The target is a polysaccharide biosynthesis domain-containing protein from Octopus.

Target sequence: MKCHDNADVHYSLISSLEPAYLHLSALDEEIYKHFKSSFPDLIIDVLNEDELKSESSKKKWREFCEGYKMDVEQYNFGTLLRLDSSNDYNPNNTTIVPRIQFLAIEIARNREGYNDGLRAKRVEQHKAMQL

Starting nanobody, numbered sequentially along its chain: QVQLVESGGGLVQPGGSLRLSCAASGSTSNLLLMGWYRQAPGEQRESVASMMIDGDTLYADSVKGRFTISRDNAKNTVALQMNSLKPEDTAVYYCHAVIFDDMDSYDYWGQGTQVTVSS

This is the structural model for those sequences.
Amino acid sequence: MKCHDNADVHYSLISSLEPAYLHLSALDEEIYKHFKSSFPDLIIDVLNEDELKSESSKKKWREFCEGYKMDVEQYNFGTLLRLDSSNDYNPNNTTIVPRIQFLAIEIARNREGYNDGLRAKRVEQHKAMQL
Amino acid sequence: QVQLVESGGGLVQPGGSLRLSCAASGSTSNLLLMGWYRQAPGEQRESVASMMIDGDTLYADSVKGRFTISRDNAKNTVALQMNSLKPEDTAVYYCHAVIFDDMDSYDYWGQGTQVTVSS
């Protein structure tokens, strides 16, 4: 897969596969451990966009992301991120963050179970369309 | 700075179609996202559709299947094809663009173009 931060592809993957086993980058383990140590109390089920974009949050995330400058291609490119992990990509449920911030949050969402319900939601939607 | 100029609004009957267009000029080298918002009288401004420079699209649920966004990155233009229009789509439509740099989004807005759907 050529682009892991393509919203359509990302949503297809997390709604079709077991999210806990999905790899989003070559450095998933490093990113996840770094994220949990840096943001141990961050609520990632539903993100607060105003808080995420606060000056203090941006400073902390900038420092986090900068550590991957030499290791992750396009580490700081603007990337779409869902705010509520139970919903799809839509204009009222997205924000733009650096690629590393996207990876950190979505890796954690996958491993901590916040994306687990999307496969069930997709199956129910398919059944409804068949009637 | 970036300037956005919309065109294509107007009056149309329910079920009809319109095509909005927006051209960006100025410092346009890093337009990550272009799209459309709308605001009806007494309502909050809401996102309608948007497209990232890589082609990813977002649509409000209320317009999915009826509206199609398209973008020409070489010309820095975005268009919104609006089909099966309903009275509920009546609003001022604003072109919107975003540059993303160093953790920050920089938003730019057009002046708006009126779309009126009435019998």
């Amino acid at each position: 897969m050529k682009c892991h931060d393509n919203a359509d592809v990302h949503y297809s993957l997390i709604s079709s596969l077991e999210p806990a086993y999905l790899h989003l980058s070559a450095l998933d383990e490093e990113i996840y451990k770094h994220f949990k140590s840096s943001f141990p109390d961050l609520i990632i089920d539903v993100l607060n966009e105003d808080e995420l974009k606060s000056e203090s949050s941006k400073k902390k995330w900038r420092e986090f992301c900068e550590g991957y400058k030499m290791d992750v291609e396009q580490y700081n490119f603007g990337t779409l991120l869902r705010l509520d992990s139970s919903n799809d990509y839509n204009p009222n449920n997205t924000t733009i963050v650096p690629r590393i911030q996207f990876l950190a949050i979505e890796i954690a969402r996958n491993r901590e179970g916040y994306n687990d319900g999307l496969r069930a939601k997709r199956v129910e939607q398919h059944k409804a369309m068949q009637l | 700075q970036v300037q956005l100029v919309e065109s294509g609004g107007g009056l149309v009957q329910p079920g009809g179609s319109l095509r909005l267009s927006c051209a960006a000029s100025g410092s346009t080298s890093n337009l990550l996202l272009m799209g459309w918002y709308r605001q009806a009288p007494g309502e909050q401004r809401e996102s309608v559709a948007s497209m990232m420079i890589d082609g990813d699209t977002l649509y409000a649920d209320s317009v999915k299947g009826r509206f199609t966004i398209s973008r020409d990155n070489a010309k820095n233009t975005v268009a919104l094809q609006m089909n099966s229009l309903k009275p509920e789509d009546t609003a001022v439509y604003y072109c919107h663009a975003v540059i993303f740099d160093d953790m920050d989004s920089y938003d730019y807005w057009g002046q708006g173009t009126q779309v009126t759907v009435s019998s």

All structures and outcomes here are model predictions, untested by experiment.

If V98I/D101E were made in the binder's CDR3 loop, would you expect a stronger or weaker binder? Weaker, by prediction, so the start remains the running best. V98 grazes target I96, whereas I98 meets target L13 in a different binding pose. Position 101 has no steady contact either way, and the move cannot be assigned to one edit.

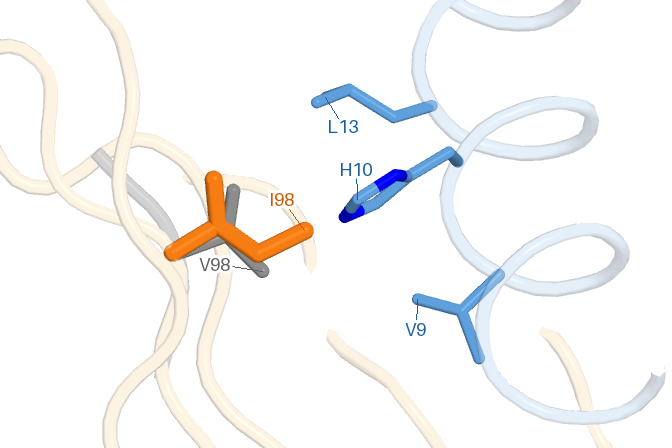
V98I near target V9, H10 and L13, with the old binder laid onto the new pose (old side chain gray, new orange, target residues blue). Throughout, dashed lines are the polar contacts of just the one model drawn; the description keeps to bonds found in a majority of the models.

Does M103F/S105D in CDR3 leave the binder's affinity intact? No, predicted affinity drops sharply. Beforehand, M103 lies against target K58, R62 and P98, and S105 brushes target I96; afterwards the binder cannot be placed reliably. A charge beside that isoleucine may be costly, but the edits are not separated here.

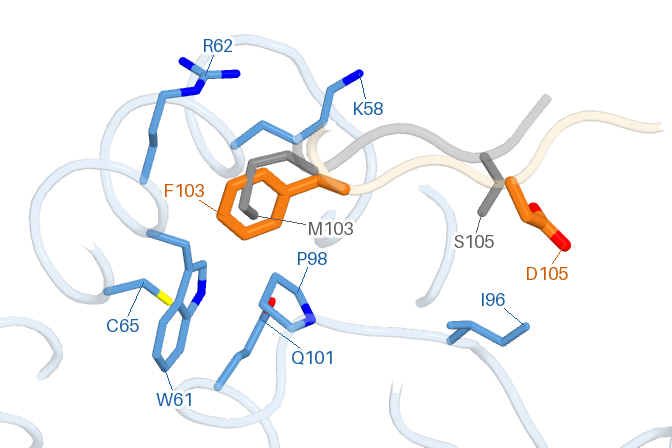
M103F/S105D with target K58, R62, I96 and P98.

Does Y59R/F100Y weaken binding? Yes, greatly, in the prediction, and no reliable pose remains. In the running best, Y59 in CDR2 only skims target N90 and P91, while F100 in CDR3 rests on target G78, I96, V97 and P98. That nonpolar patch may suit a hydroxyl poorly, though the arginine could also be responsible.

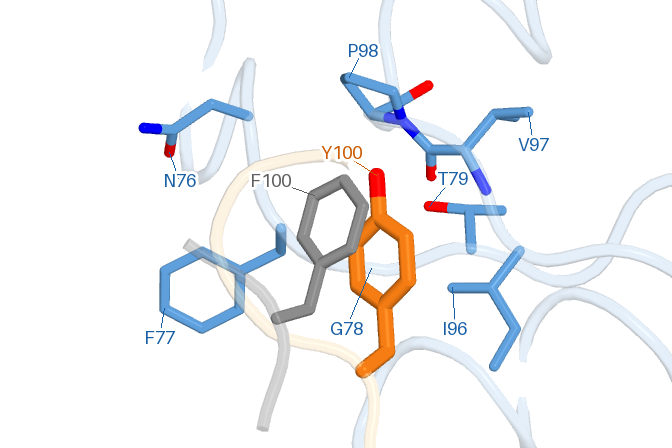
F100Y with target G78, I96, V97 and P98.

Is M52F/F100S harmful or helpful to the complex? Very harmful, as modelled, leaving the pose uncertain. M52 in CDR2 normally leans on target L80, where a rigid ring may fit less easily. Serine at 100 gives up the ring that covers the patch around target I96, another plausible cost.

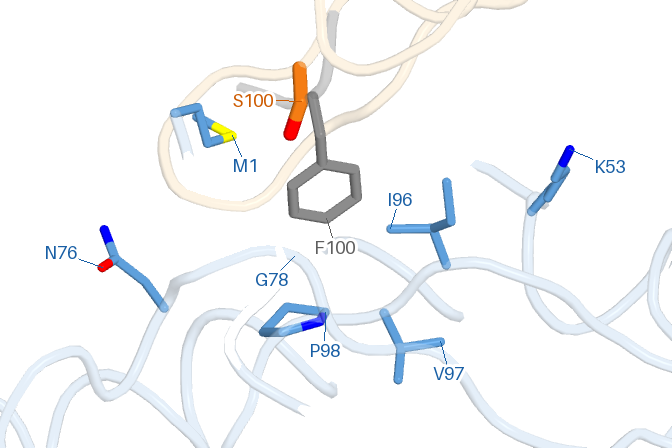
F100S with target G78, I96, V97 and P98.

Is binding preserved, improved or reduced following D56Q/M103F? Predicted binding is improved, and this design becomes the running best. In CDR2, Q56 keeps the hydrogen bond to the backbone of target A7 and still touches target N6, though without bonding to it. F103 retains target R62 and P98 and trades K58 for C65, E66 and N76. The ring may fill this site better, but either edit could supply the gain. The earlier loss with M103F/S105D now points toward S105D or that pairing.

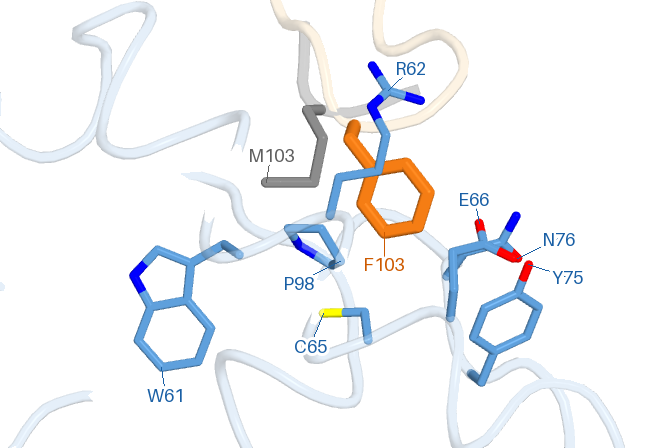
M103F with target R62, C65, E66, N76 and P98.

Is the CDR3 variant V98I/D107H expected to keep, gain or lose binding? It is likely to gain, and both edits join the running best. I98, one carbon larger than valine, now presses against target I96, and binder F103 picks up target K58 and W61. Position 107 makes no steady contact before or after, so any contribution from it is unexplained. Evidently V98I does not always disturb the pose.

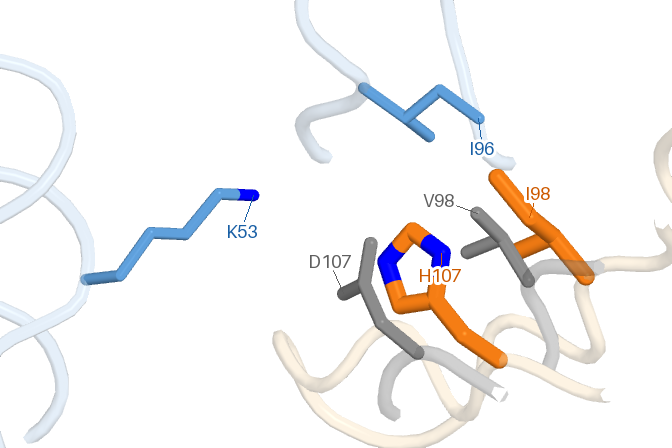
V98I/D107H with target K53 and I96.

If Q56L/F103R were made, would you expect a stronger or weaker binder? Weaker, by prediction. Leucine's side chain cannot hydrogen bond to the backbone of target A7 and makes only glancing contact. R103 gains a salt bridge to target E66 and a hydrogen bond to target Y75, but leaves target K58, W61 and C65 and brings positive charge beside target R62. The new polar contacts apparently fail to repay the combined losses.

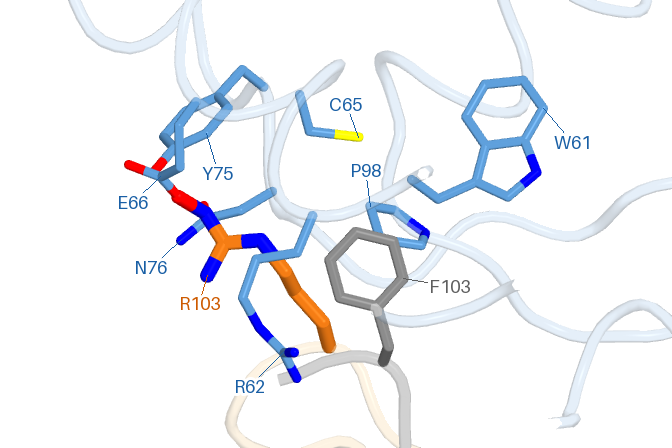
F103R with target W61, R62, E66 and Y75.

Does F100I/F103V leave affinity intact? No, computed affinity drops. I100 holds only target I96, losing G78, V97 and P98, while V103 no longer reaches target C65. Binder I98 also loses its packing on the target. Both replacements are hydrophobic, which suggests that size and shape matter as well as greasiness.

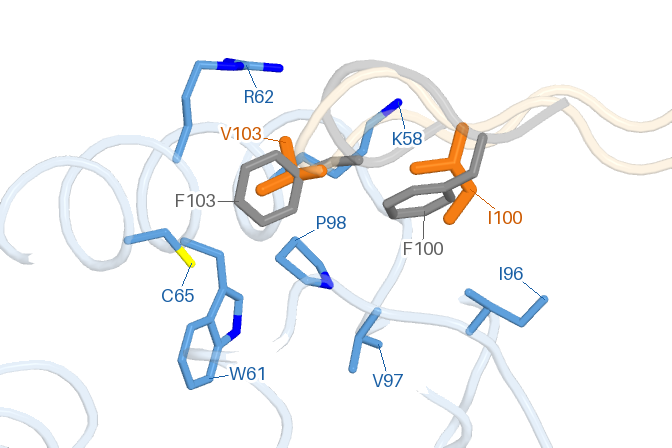
F100I/F103V with target W61, C65, I96 and P98.

Does L32Y/D102N weaken binding? Yes, it is predicted to. L32 in CDR1 fits against target F77, G78 and I96, whereas tyrosine keeps only G78. In CDR3, neutral N102 exchanges a salt bridge with target R62 for a hydrogen bond to target N76. Poorer packing, the missing charge pair or both could explain the decline.

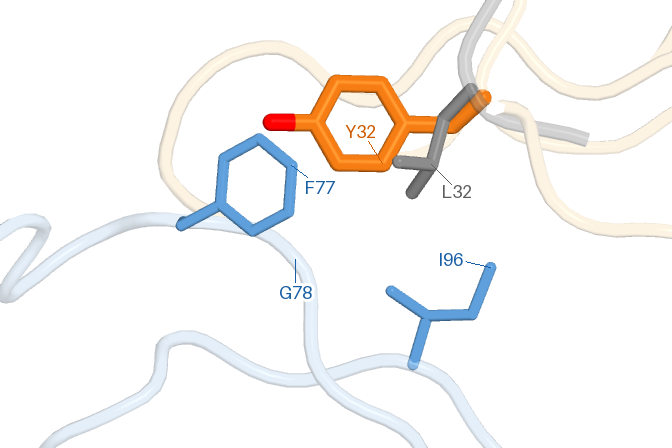
L32Y with target F77, G78 and I96.

Is D104E/S105A in CDR3 harmful or helpful to the complex? Markedly harmful, in the model. E104 preserves the salt bridge to target K58, and A105 loses only faint contacts with target K53 and I96. Yet the pose shifts, parting binder L32 from target F77 and binder Q56 from target L80. The local contacts hardly explain so large a loss; the longer acid or missing hydroxyl may alter how the loop sits.

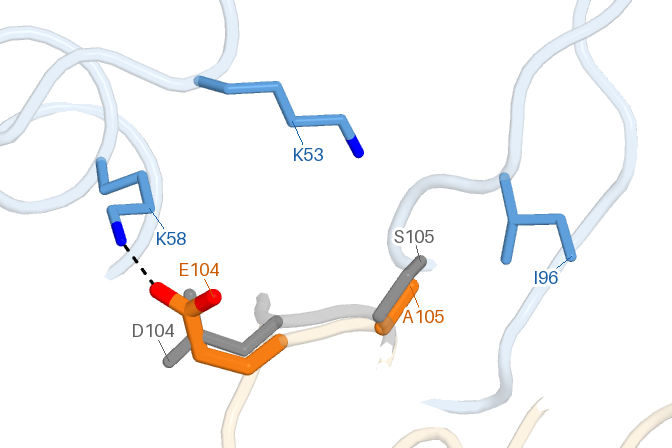
D104E/S105A with target K53, K58 and I96.

Is binding preserved, improved or reduced following L33E/F100L? Predicted binding is greatly reduced, with no dependable pose. L33 in CDR1 lies at the edge of target I96, so glutamate could put a charge against a nonpolar surface. Leucine at 100 may also cover the patch formed by target G78, I96, V97 and P98 less fully than a flat ring.

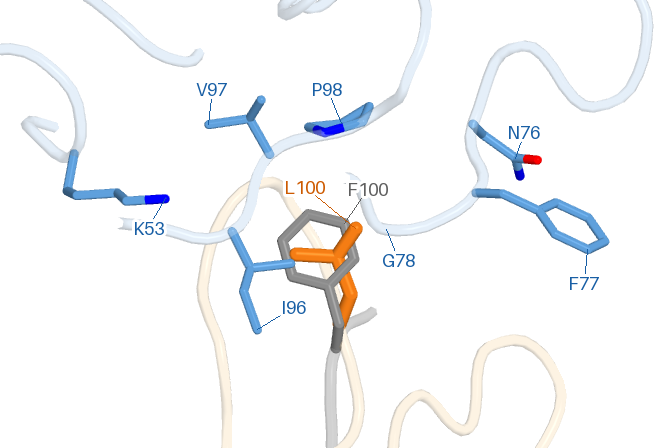
F100L with target G78, I96, V97 and P98.

Is the Q56D/F100W variant expected to keep, gain or lose binding? It is likely to keep it, and the running best stands. W100 retains phenylalanine's contacts, adding target F77 and a hydrogen bond to the backbone of target N76. D56 bonds to the backbone of target A7 and D8 but sits near D8's negative charge, while binder F103 slips from target K58 and W61 toward E66 and N76. Gains and costs may cancel.

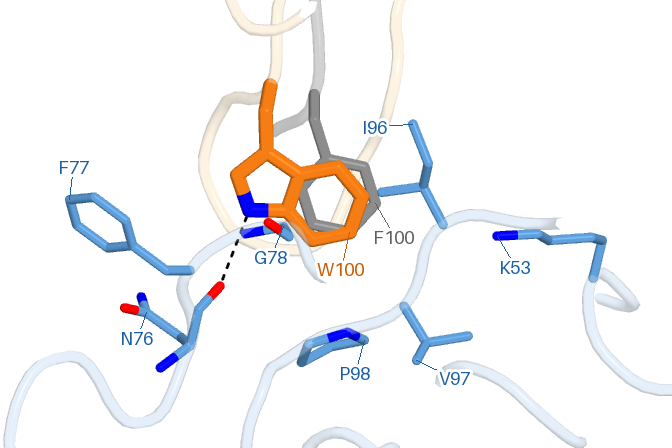
F100W with target N76, F77, G78 and I96.

If L32R/F103L were made, would you expect a stronger or weaker binder? Neither; the prediction is comparable, and the edits are not carried forward. R32 replaces leucine's packing with a hydrogen bond to the backbone of target G78. L103 loses target C65 but retains K58, W61, R62 and P98. New contacts from binder L33 and M52 to target I96 may help compensate.

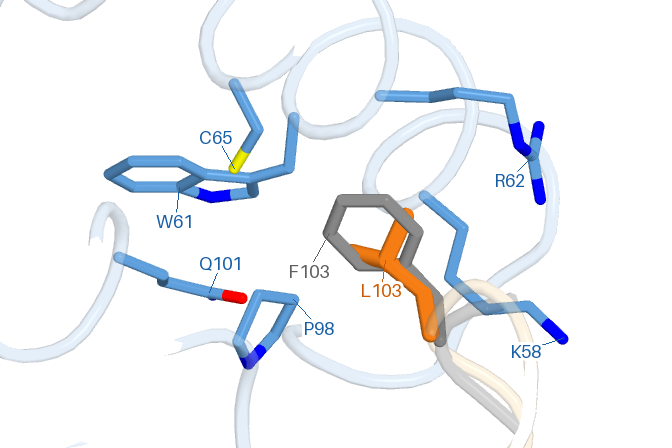
F103L with target K58, W61, R62, C65 and P98.

Does I53T/Y59F in CDR2 leave affinity intact? Yes, predicted affinity is about the same, and the running best is unchanged. T53 loses isoleucine's light touch on target F77, as binder L32 also parts from that residue, and F59 skims target P91 just as tyrosine does. Both edited positions are peripheral, which probably explains the tolerance.

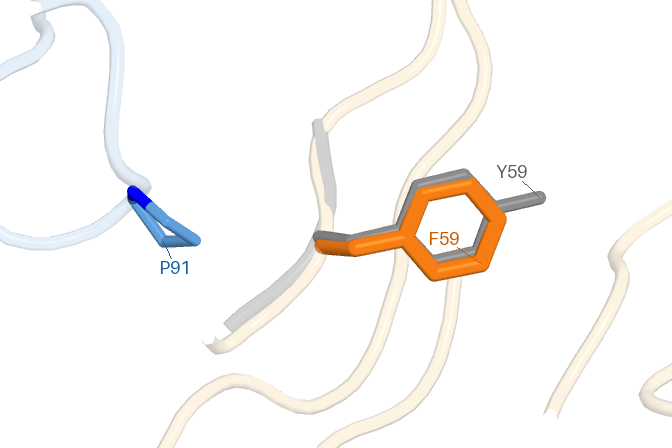
Y59F with target P91.

Does L58R/D104N weaken binding? Yes, severely, as computed. L58 in CDR2 nestles among target L80, Y89 and T94. Arginine keeps Y89, bonds to its backbone and forms a salt bridge with target D8, but abandons the other two. N104 reduces the salt bridge with target K58 to a hydrogen bond. Lost packing, lost charge pairing or both seem to outweigh the new bonds.

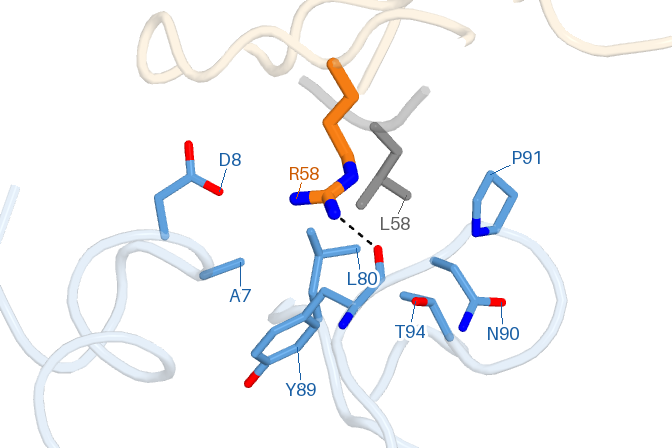
L58R with target D8, L80, Y89 and T94.

The best design overall carries D56Q/V98I/M103F/D107H, has a confidently modelled interface and is predicted to bind far better than the start.

Its sequence: QVQLVESGGGLVQPGGSLRLSCAASGSTSNLLLMGWYRQAPGEQRESVASMMIDGQTLYADSVKGRFTISRDNAKNTVALQMNSLKPEDTAVYYCHAIIFDDFDSYHYWGQGTQVTVSS

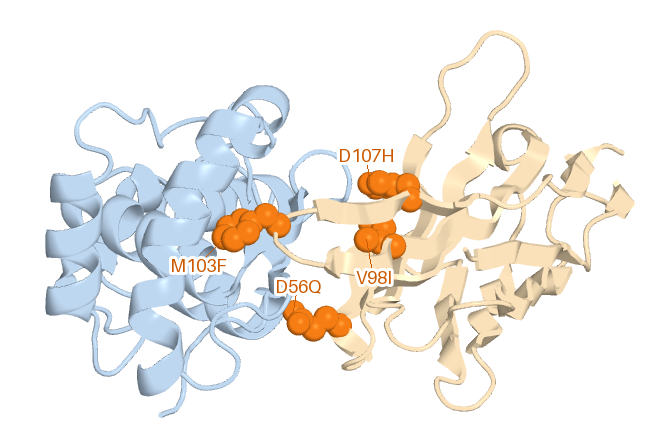
The whole final complex, with the target pale blue, the binder pale orange and the side chains changed from the start as orange spheres.

The predictions favor a binder that covers the nonpolar surface around target G78, I96, V97 and P98. Phenylalanine at binder position 100 serves well, with tryptophan tolerated, flanked by I98 and L32. At 103 they favor a sizeable hydrophobic residue, phenylalanine or perhaps leucine, against target W61, R62 and P98. Binder M52 and L58 supply a second hydrophobic contact around target L80. The favored polar contacts are a hydrogen bond from position 56 to the backbone of target A7, and aspartates at 102 and 104 facing target R62 and K58.

The predictions discourage shrinking residue 100 or giving it a hydroxyl, putting charges at 33, 58, 103 or 105, and altering the aspartates at 102 and 104. Because every edit comes paired with another, these are leads rather than rules for single positions. Across the designs, an added salt bridge or hydrogen bond brings no predicted gain when hydrophobic packing is given up to make it.